The binder covers a patch of a methionine-tRNA ligase from an uncultured Clostridium species, where short strands and their connecting loops present a mixture of charged side chains, hydrophobic side chains and glycines. It is a nanobody (VHH), and residues are numbered sequentially along each chain, not by an antibody convention. All structures and outcomes here are computed, with each mutation judged from a predicted complex and none measured.

Target sequence: MDYDTFSKVEMRVAKVTACEKMKESRKLLKLTVFDGERERTILSGIAKWYEPEHLIGKQVGIVANLAPRPMMSGKYLSEGMILAADTADGGAAVFFFNDDVLPGSRIH

Starting nanobody sequence: QVQLVESGGGLVQAEGSLRLSCLVSGDTSYALSMGWYRQAPGKQREFVARITNLGTIEYADSVRGRFTISKDNSKKTLYLQMGSLQPEDTAVYYCRLHDWEIYWGQGTQVTVSS

Predicted structure:
């Protein structure tokens, strides 16, 4: 992948302003995040490893320029993706920013 | 929704071979990676092999050189070719698909006798 292609992927810092478990799924959390310009809704399959109270107020990385993905047979639209990595046992780990960063900052 | 069904497990003698299959159904257009994990009795589930949507393949150190992961997109099937099997490879092997959610199959038992 050349730099021009990489530069088209928009990864941003976003602040989690709300988070809830979904009745319709044991796997999905519904997050509201502030991306530096607006709030957006992201559905993420991390509910097994994260409780809402541990995410609210945190700053996470998102892929901000994905086309919205229909989730749950089209009932919800997810407006991005939370950056995460696989754990050794096949789960997911979200990374967080330790220092103060501004929501909307481009991740590079 | 995605569903995963493993097959191909069984009893095999040490140094033997098995090929595991994972039949994938549902919408895979968002899949980021597919792979195999295994869980031996009394142990945590552990990574075995993974192939990403970009074609990157990774193996656990304990299986590198003995196992080969592959996929056939036309058959919607992920494979694990296991060679030089040892008793330590005895476990339930799980297929995993990662998109915005994580999906697991039901597992298939592999038992390697000495």
């Amino acid at each position: 992948m050349d730099y021009d292609t990489f530069s088209k992927v928009e990864m941003r810092v976003a602040k989690v302003t709300a988070c809830e478990k979904m009745k319709e799924s044991r796997k999905l959390l519904k997050l509201t995040v502030f991306d530096g310009e607006r709030e957006r809704t992201i559905l993420s399959g991390i509910a097994k490893w994260y409780e809402p109270e541990h995410l609210i107020g945190k700053q996470v990385g998102i892929v901000a320029n994905l086309a919205p993905r229909p989730m749950m047979s089209g009932k919800y639209l997810s407006e991005g993706m939370i950056l995460a990595a696989d754990t050794a046992d096949g789960g997911a780990a979200v990374f967080f920013f330790n220092d103060d960063v501004l929501p909307g900052s481009r991740i590079h | 929704q995605v569903q995963l069904v493993e097959s191909g497990g069984g009893l095999v003698q040490a140094e033997g071979s098995l090929r595991l299959s994972c039949l994938v159904s549902g919408d895979t257009s968002y899949a980021l990676s597919m792979g195999w994990y295994r869980q031996a009795p009394g142990k945590q589930r552990e990574f075995v092999a993974r192939i990403t949507n970009l074609g990157t393949i990774e193996y656990a150190d304990s299986v590198r050189g003995r196992f080969t992961i592959s996929k056939d997109n036309s058959k919607k099937t992920l494979y694990l070719q296991m060679g030089s099997l040892q008793p330590e490879d005895t476990a339930v092997y799980y297929c995993r698909l990662h998109d915005w959610e994580i999906y697991w199959g039901q597992g298939t038992q592999v038992t390697v006798s000495s």

Each trial makes a mutation in the binder and compares the result with the parent sequence, the best design up to that point.

Trial 1 makes D99S in CDR3, where the aspartate forms a salt bridge with the target's R69. The modelled interaction gets much weaker, and the mutant cannot be placed reliably on the target. Serine is shorter and uncharged, so losing the charge pair is the likely cause. The mutation is discarded.

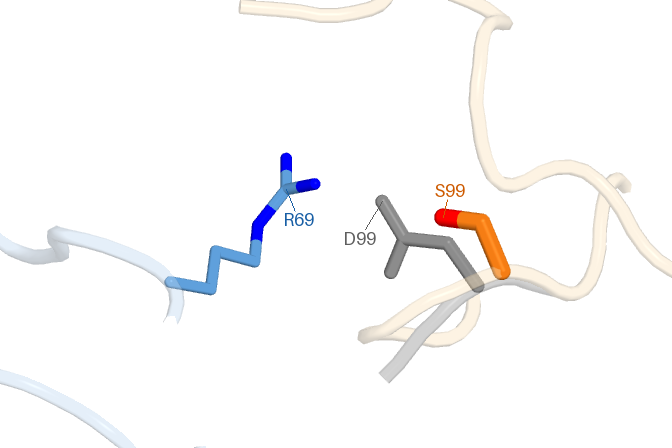
D99S beside the target's R69, with the old side chain in gray, the new one in orange and target residues in blue. These views use one predicted model apiece and draw its polar contacts as dashes; only those that persist from model to model count as bonds in the text.

Trial 2 tests R50Q in CDR2, replacing an arginine that forms a salt bridge with the target's D86. The modelled interaction is about the same, and the parent sequence stands. Glutamine only grazes D86. The binder's R96 also pairs with that aspartate in the parent sequence, which may make the bridge from position 50 dispensable.

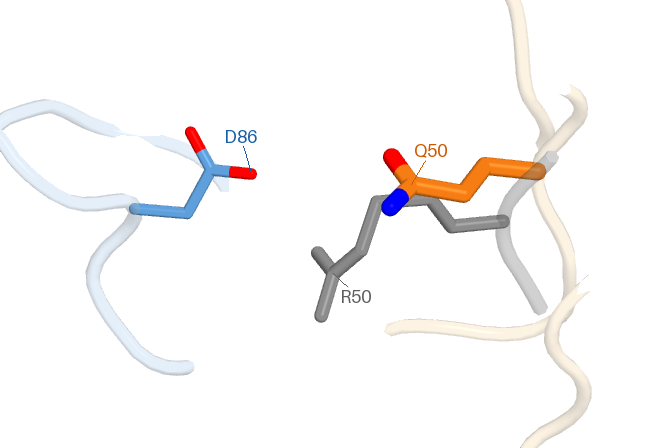
R50Q and the target's D86.

Trial 3 makes W100D in CDR3. The tryptophan lies against the target's L66, R69, M71, S78 and M81, and its backbone hydrogen-bonds to that of the target's G45. The modelled interaction gets stronger, and W100D enters the parent sequence. Aspartate keeps the backbone bond and the M81 contact while giving up the others, and the binder's R45 gains a hydrogen bond to the backbone of the target's D89. A small acidic residue may suit the neighborhood of R69 better than a bulky ring, although no salt bridge appears.

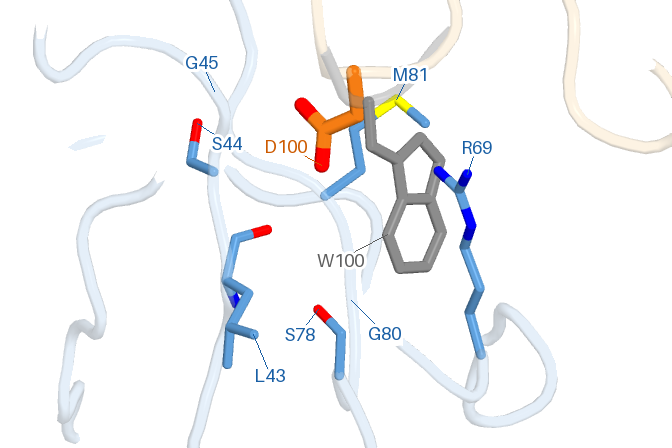
W100D among the target's L43, S44, G45, R69, S78, G80 and M81.

Trial 4 introduces I102T in CDR3. The isoleucine rests against the target's W49 and G91 and makes a backbone hydrogen bond with the target's K27. The modelled interaction weakens, so isoleucine stays. Threonine preserves the hydrogen bond but loses the packing, probably because it is too small and polar to cover the tryptophan. The binder's R96 also loses its packing against the target's G90, and the binder's R45 its bond to D89.

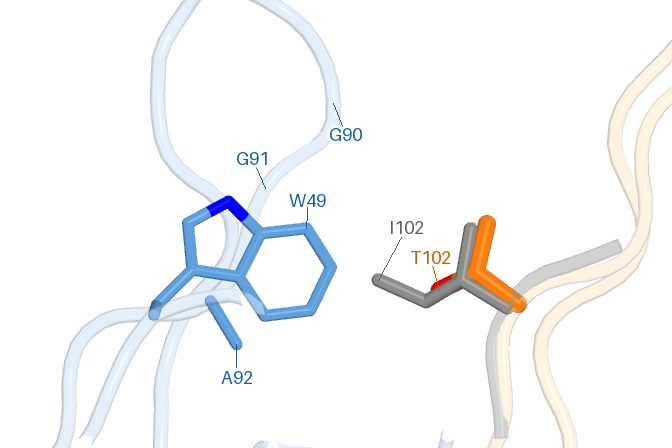
I102T with the target's W49, G90, G91 and A92.

In trial 5, E101M replaces a CDR3 glutamate that touches the target's L28. The modelled interaction strengthens, and the mutation is carried forward alongside W100D. Methionine contacts both K27 and L28 of the target, and its flexible, nonpolar chain plausibly suits a leucine and the hydrocarbon stem of a lysine better than a carboxylate does. The binder's R45 moves away from the like charge of the target's K48, which may also help. The gain comes despite the loss of hydrogen bonds from the binder's R45 and D100 to the target's D89 and G45, respectively.

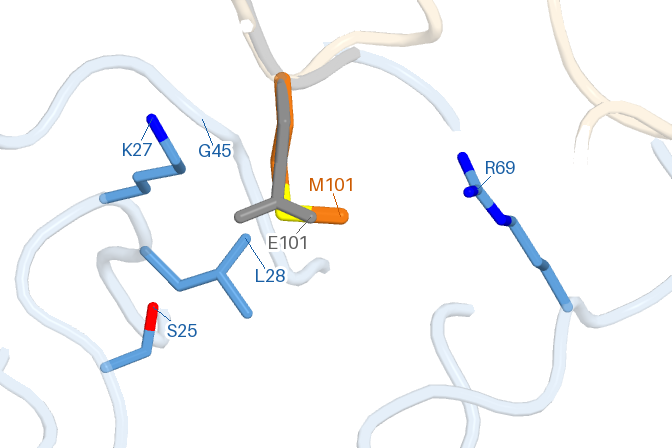
E101M with the target's S25, K27, L28, G45 and R69.

Trial 6 makes S33T at a CDR1 position with no consistent target contact. The modelled interaction is essentially unchanged, and serine is retained. Threonine does not engage the target either, and its extra methyl group appears to be tolerated in this sequence.

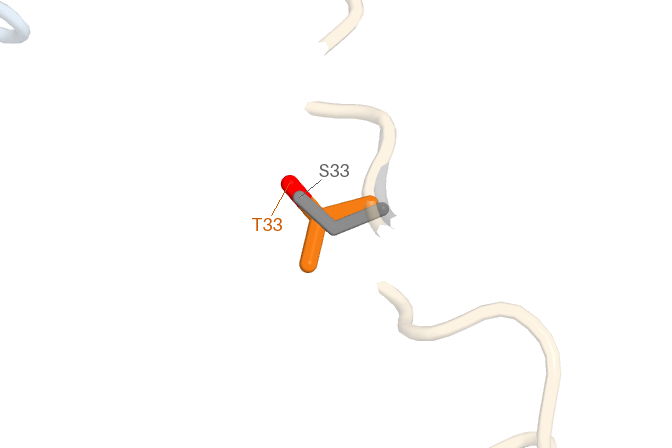
S33T, with no target residue close enough to draw.

Trial 7 tests Y30F in CDR1, where the tyrosine leans against the target's R69. The modelled interaction holds roughly level, leaving the parent sequence as it is. Phenylalanine makes the same contact, which suggests that the ring provides the packing and the hydroxyl adds little.

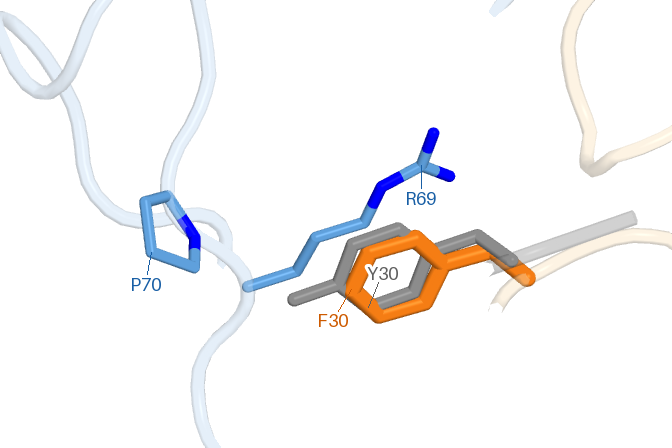
Y30F next to the target's R69 and P70.

Trial 8 makes R96Y in CDR3. The arginine forms a salt bridge with the target's D86, lies against the target's G90 and hydrogen-bonds to that glycine's backbone. The modelled interaction becomes far weaker, and the mutation is dropped. Tyrosine makes only marginal contact with D86, and a new hydrogen bond from the binder's H98 to that aspartate does not make up the difference. A neutral ring apparently cannot replace arginine's combination of charge, reach and hydrogen-bond donors.

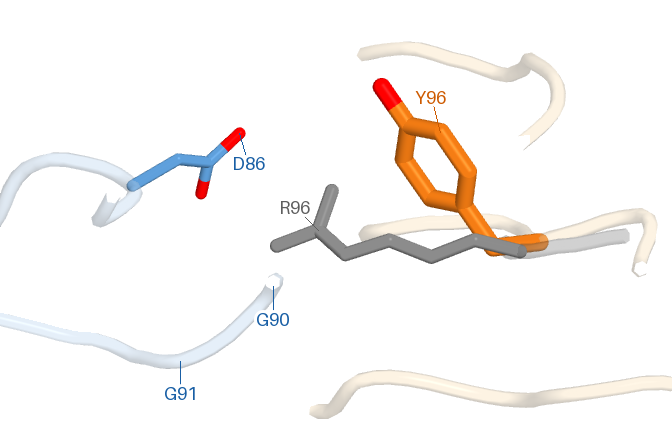
R96Y with the target's D86, G90 and G91.

Trial 9 puts another aromatic residue in place of the same arginine, with its links to the target's D86 and G90, by making R96F. Again the modelled interaction weakens greatly, and arginine stays. Phenylalanine finds no lasting target contact, although the binder's M101 now touches the target's G45. Hydrophobic bulk seems a poor match for a carboxylate and an exposed backbone.

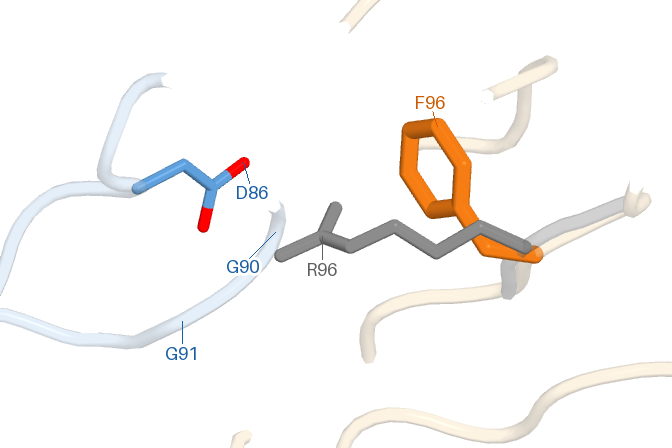
R96F with the target's D86, G90 and G91.

Trial 10 returns to D99S, now in a parent sequence carrying W100D+E101M. Here D99 holds the target's R69 through both a salt bridge and a backbone hydrogen bond. The result is a far weaker modelled interaction, and the mutation is rejected. As before, the prediction settles on no dependable binding arrangement. The neighboring aspartate at binder position 100 evidently cannot stand in, suggesting that the placement of the charge matters.

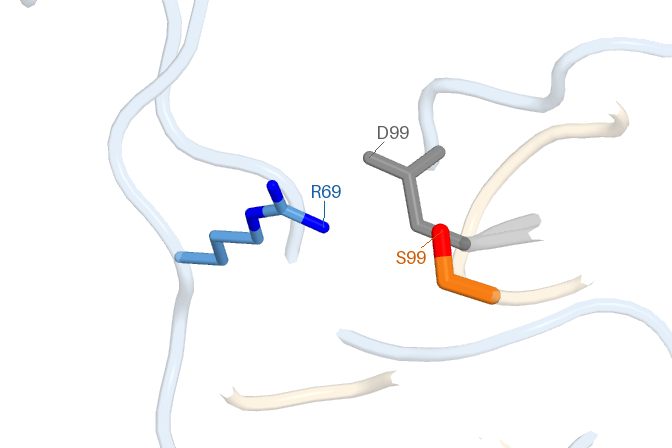
D99S and the target's R69.

Trial 11 makes R96G, removing the side chain that reaches the target's D86 and G90. The modelled interaction gets much weaker, so R96 remains. The mutant has no trustworthy docked position. Glycine may loosen the loop, but with both large and small replacements faring badly, the simplest shared explanation is the loss of arginine's own interactions.

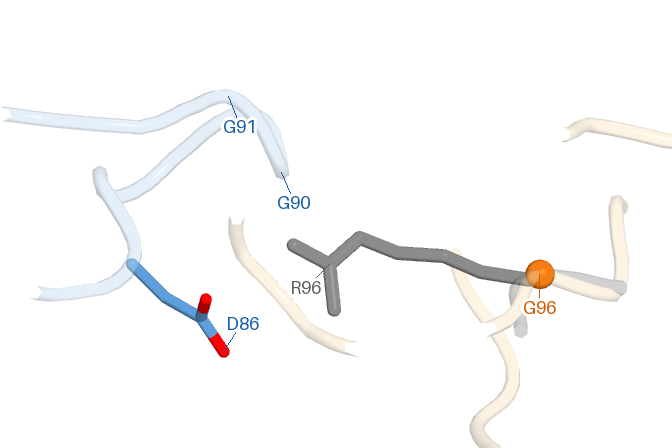
R96G, laid onto the parent sequence's pose, with the target's D86, G90 and G91.

Trial 12 introduces H98N in CDR3, where the histidine has no regular contact with the target. The modelled interaction gets stronger, and H98N joins W100D+E101M in the parent sequence. Asparagine hydrogen-bonds to the target's D86, probably because its compact amide places a donor conveniently near the carboxylate. Backbone hydrogen bonds also form between the binder's framework residue F47 and the target's A88, and once more between the binder's D100 and the target's G45. Part of the benefit may therefore come from a better seating of the whole nanobody.

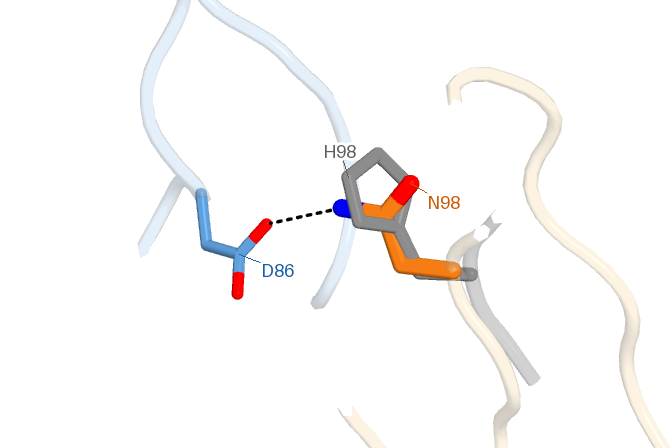
H98N and the target's D86.

Trial 13 repeats S33T in this parent sequence, where the CDR1 serine still makes no stable target contact. This time the modelled interaction is far weaker, and serine is kept. Threonine also stays clear of the target, while the binder's Y103 loses its contact with the target's K27. That change hardly explains so large a drop. Since the background differs from trial 6 only by H98N, the branched side chain may interfere with the way CDR3 now sits.

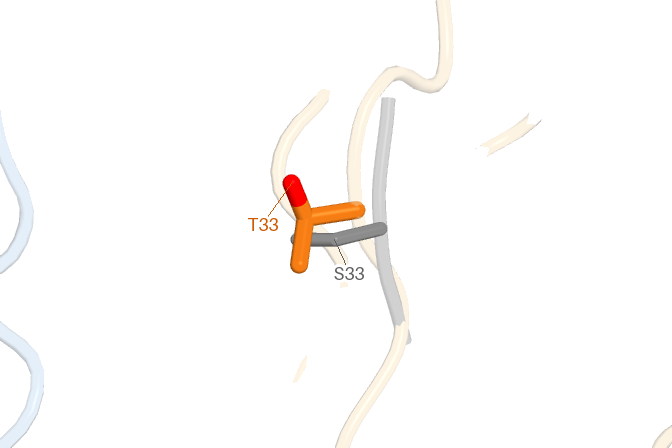
S33T, with no target residue near enough to show.

Trial 14 makes N53S at a CDR2 position that has no persistent contact with the target. The modelled interaction weakens sharply, and the mutation is set aside. Serine makes no contact either, but the CDR3 contacts shift. The binder's D100 gains a salt bridge with the target's R69 and leaves M81, while the binder's D99 and I102 lose their backbone hydrogen bonds with R69 and K27, respectively. N53 may support the loop arrangement indirectly, and an added salt bridge is clearly no guarantee of a better prediction.

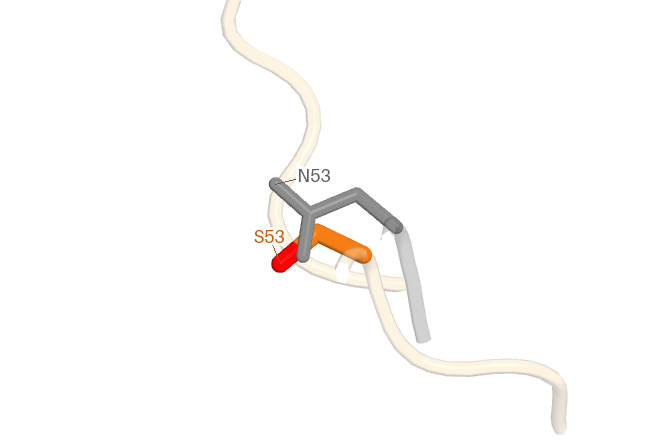
N53S, with no target residue within drawing distance.

Trial 15 tests A31V in CDR1, where the alanine does not consistently touch the target. Little changes in the modelled interaction, so alanine stays. Valine gains no contact, and there seems to be room for the larger side chain but nothing for it to engage.

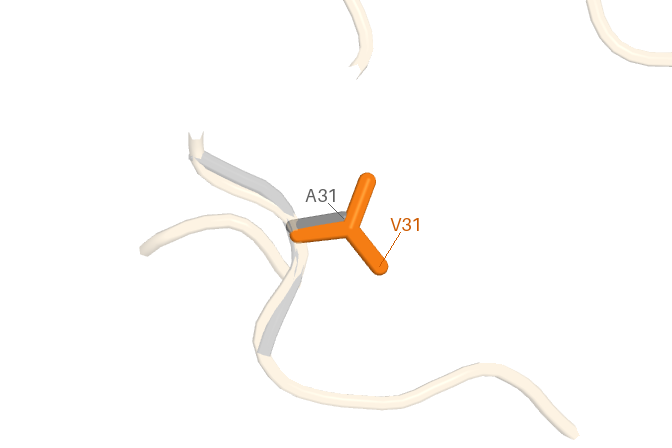
A31V, with no target residue close enough to draw.

Trial 16 makes L32I in CDR1, altering a leucine that rests against the target's M81. The modelled interaction is about as strong as before, and the parent sequence is retained. Isoleucine keeps the contact, suggesting that this methionine accepts either branching pattern in a hydrophobic partner of this size.

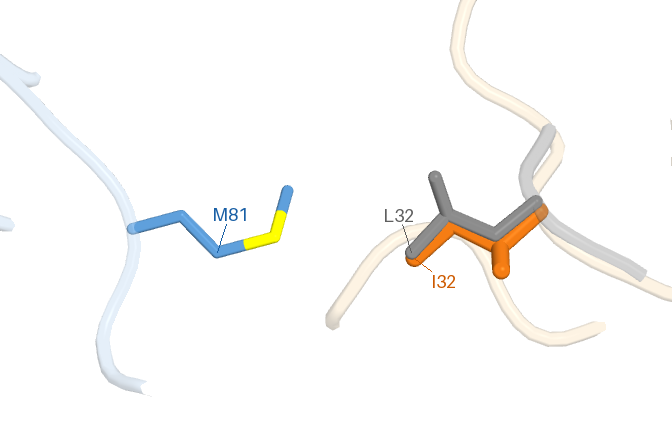
L32I against the target's M81.

The best design overall carries H98N+W100D+E101M, all in CDR3. Its modelled interaction is far stronger than that of the starting nanobody, and its interface is predicted with confidence.

Final nanobody sequence: QVQLVESGGGLVQAEGSLRLSCLVSGDTSYALSMGWYRQAPGKQREFVARITNLGTIEYADSVRGRFTISKDNSKKTLYLQMGSLQPEDTAVYYCRLNDDMIYWGQGTQVTVSS

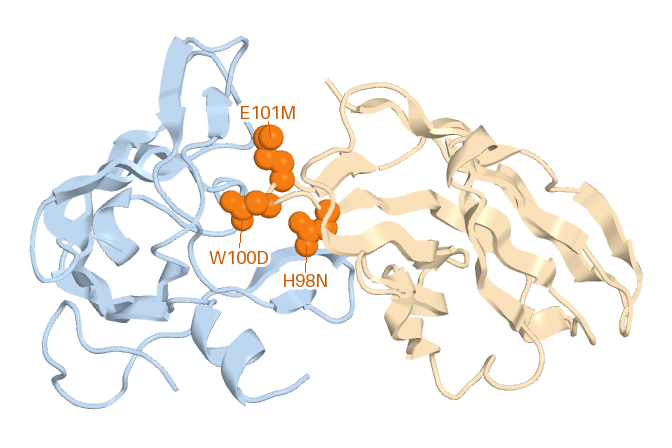
The whole final complex, with the target in pale blue, the binder in pale orange and the side chains that differ from the start as orange spheres.

For this target, the predictions favor a binder whose CDR3 supplies well-placed opposite charges: arginine at position 96 for the target's D86 and the G90 backbone, and aspartate at 99 for the target's R69. Asparagine at 98 adds a hydrogen bond to D86, and aspartate is preferred to tryptophan at 100. Nonpolar side chains are favored just beyond these, with methionine at 101 against the target's K27 and L28, and isoleucine at 102 against its W49 and G91.

Around this core the predictions are more permissive. Either aromatic residue tried at binder position 30 serves against R69, leucine or isoleucine at 32 covers M81, and the R50 salt bridge appears optional, at least in the starting sequence. The binder's framework residues Y37, F47 and W104 meet the target's loop from A88 to G90, though their roles are untested by mutation.

The predictions argue against removing the charge at binder position 96 or 99, putting a small polar residue at 102, or assuming that residues outside the contact surface are free to change. N53 is best left in place, as is S33 once N98 is present.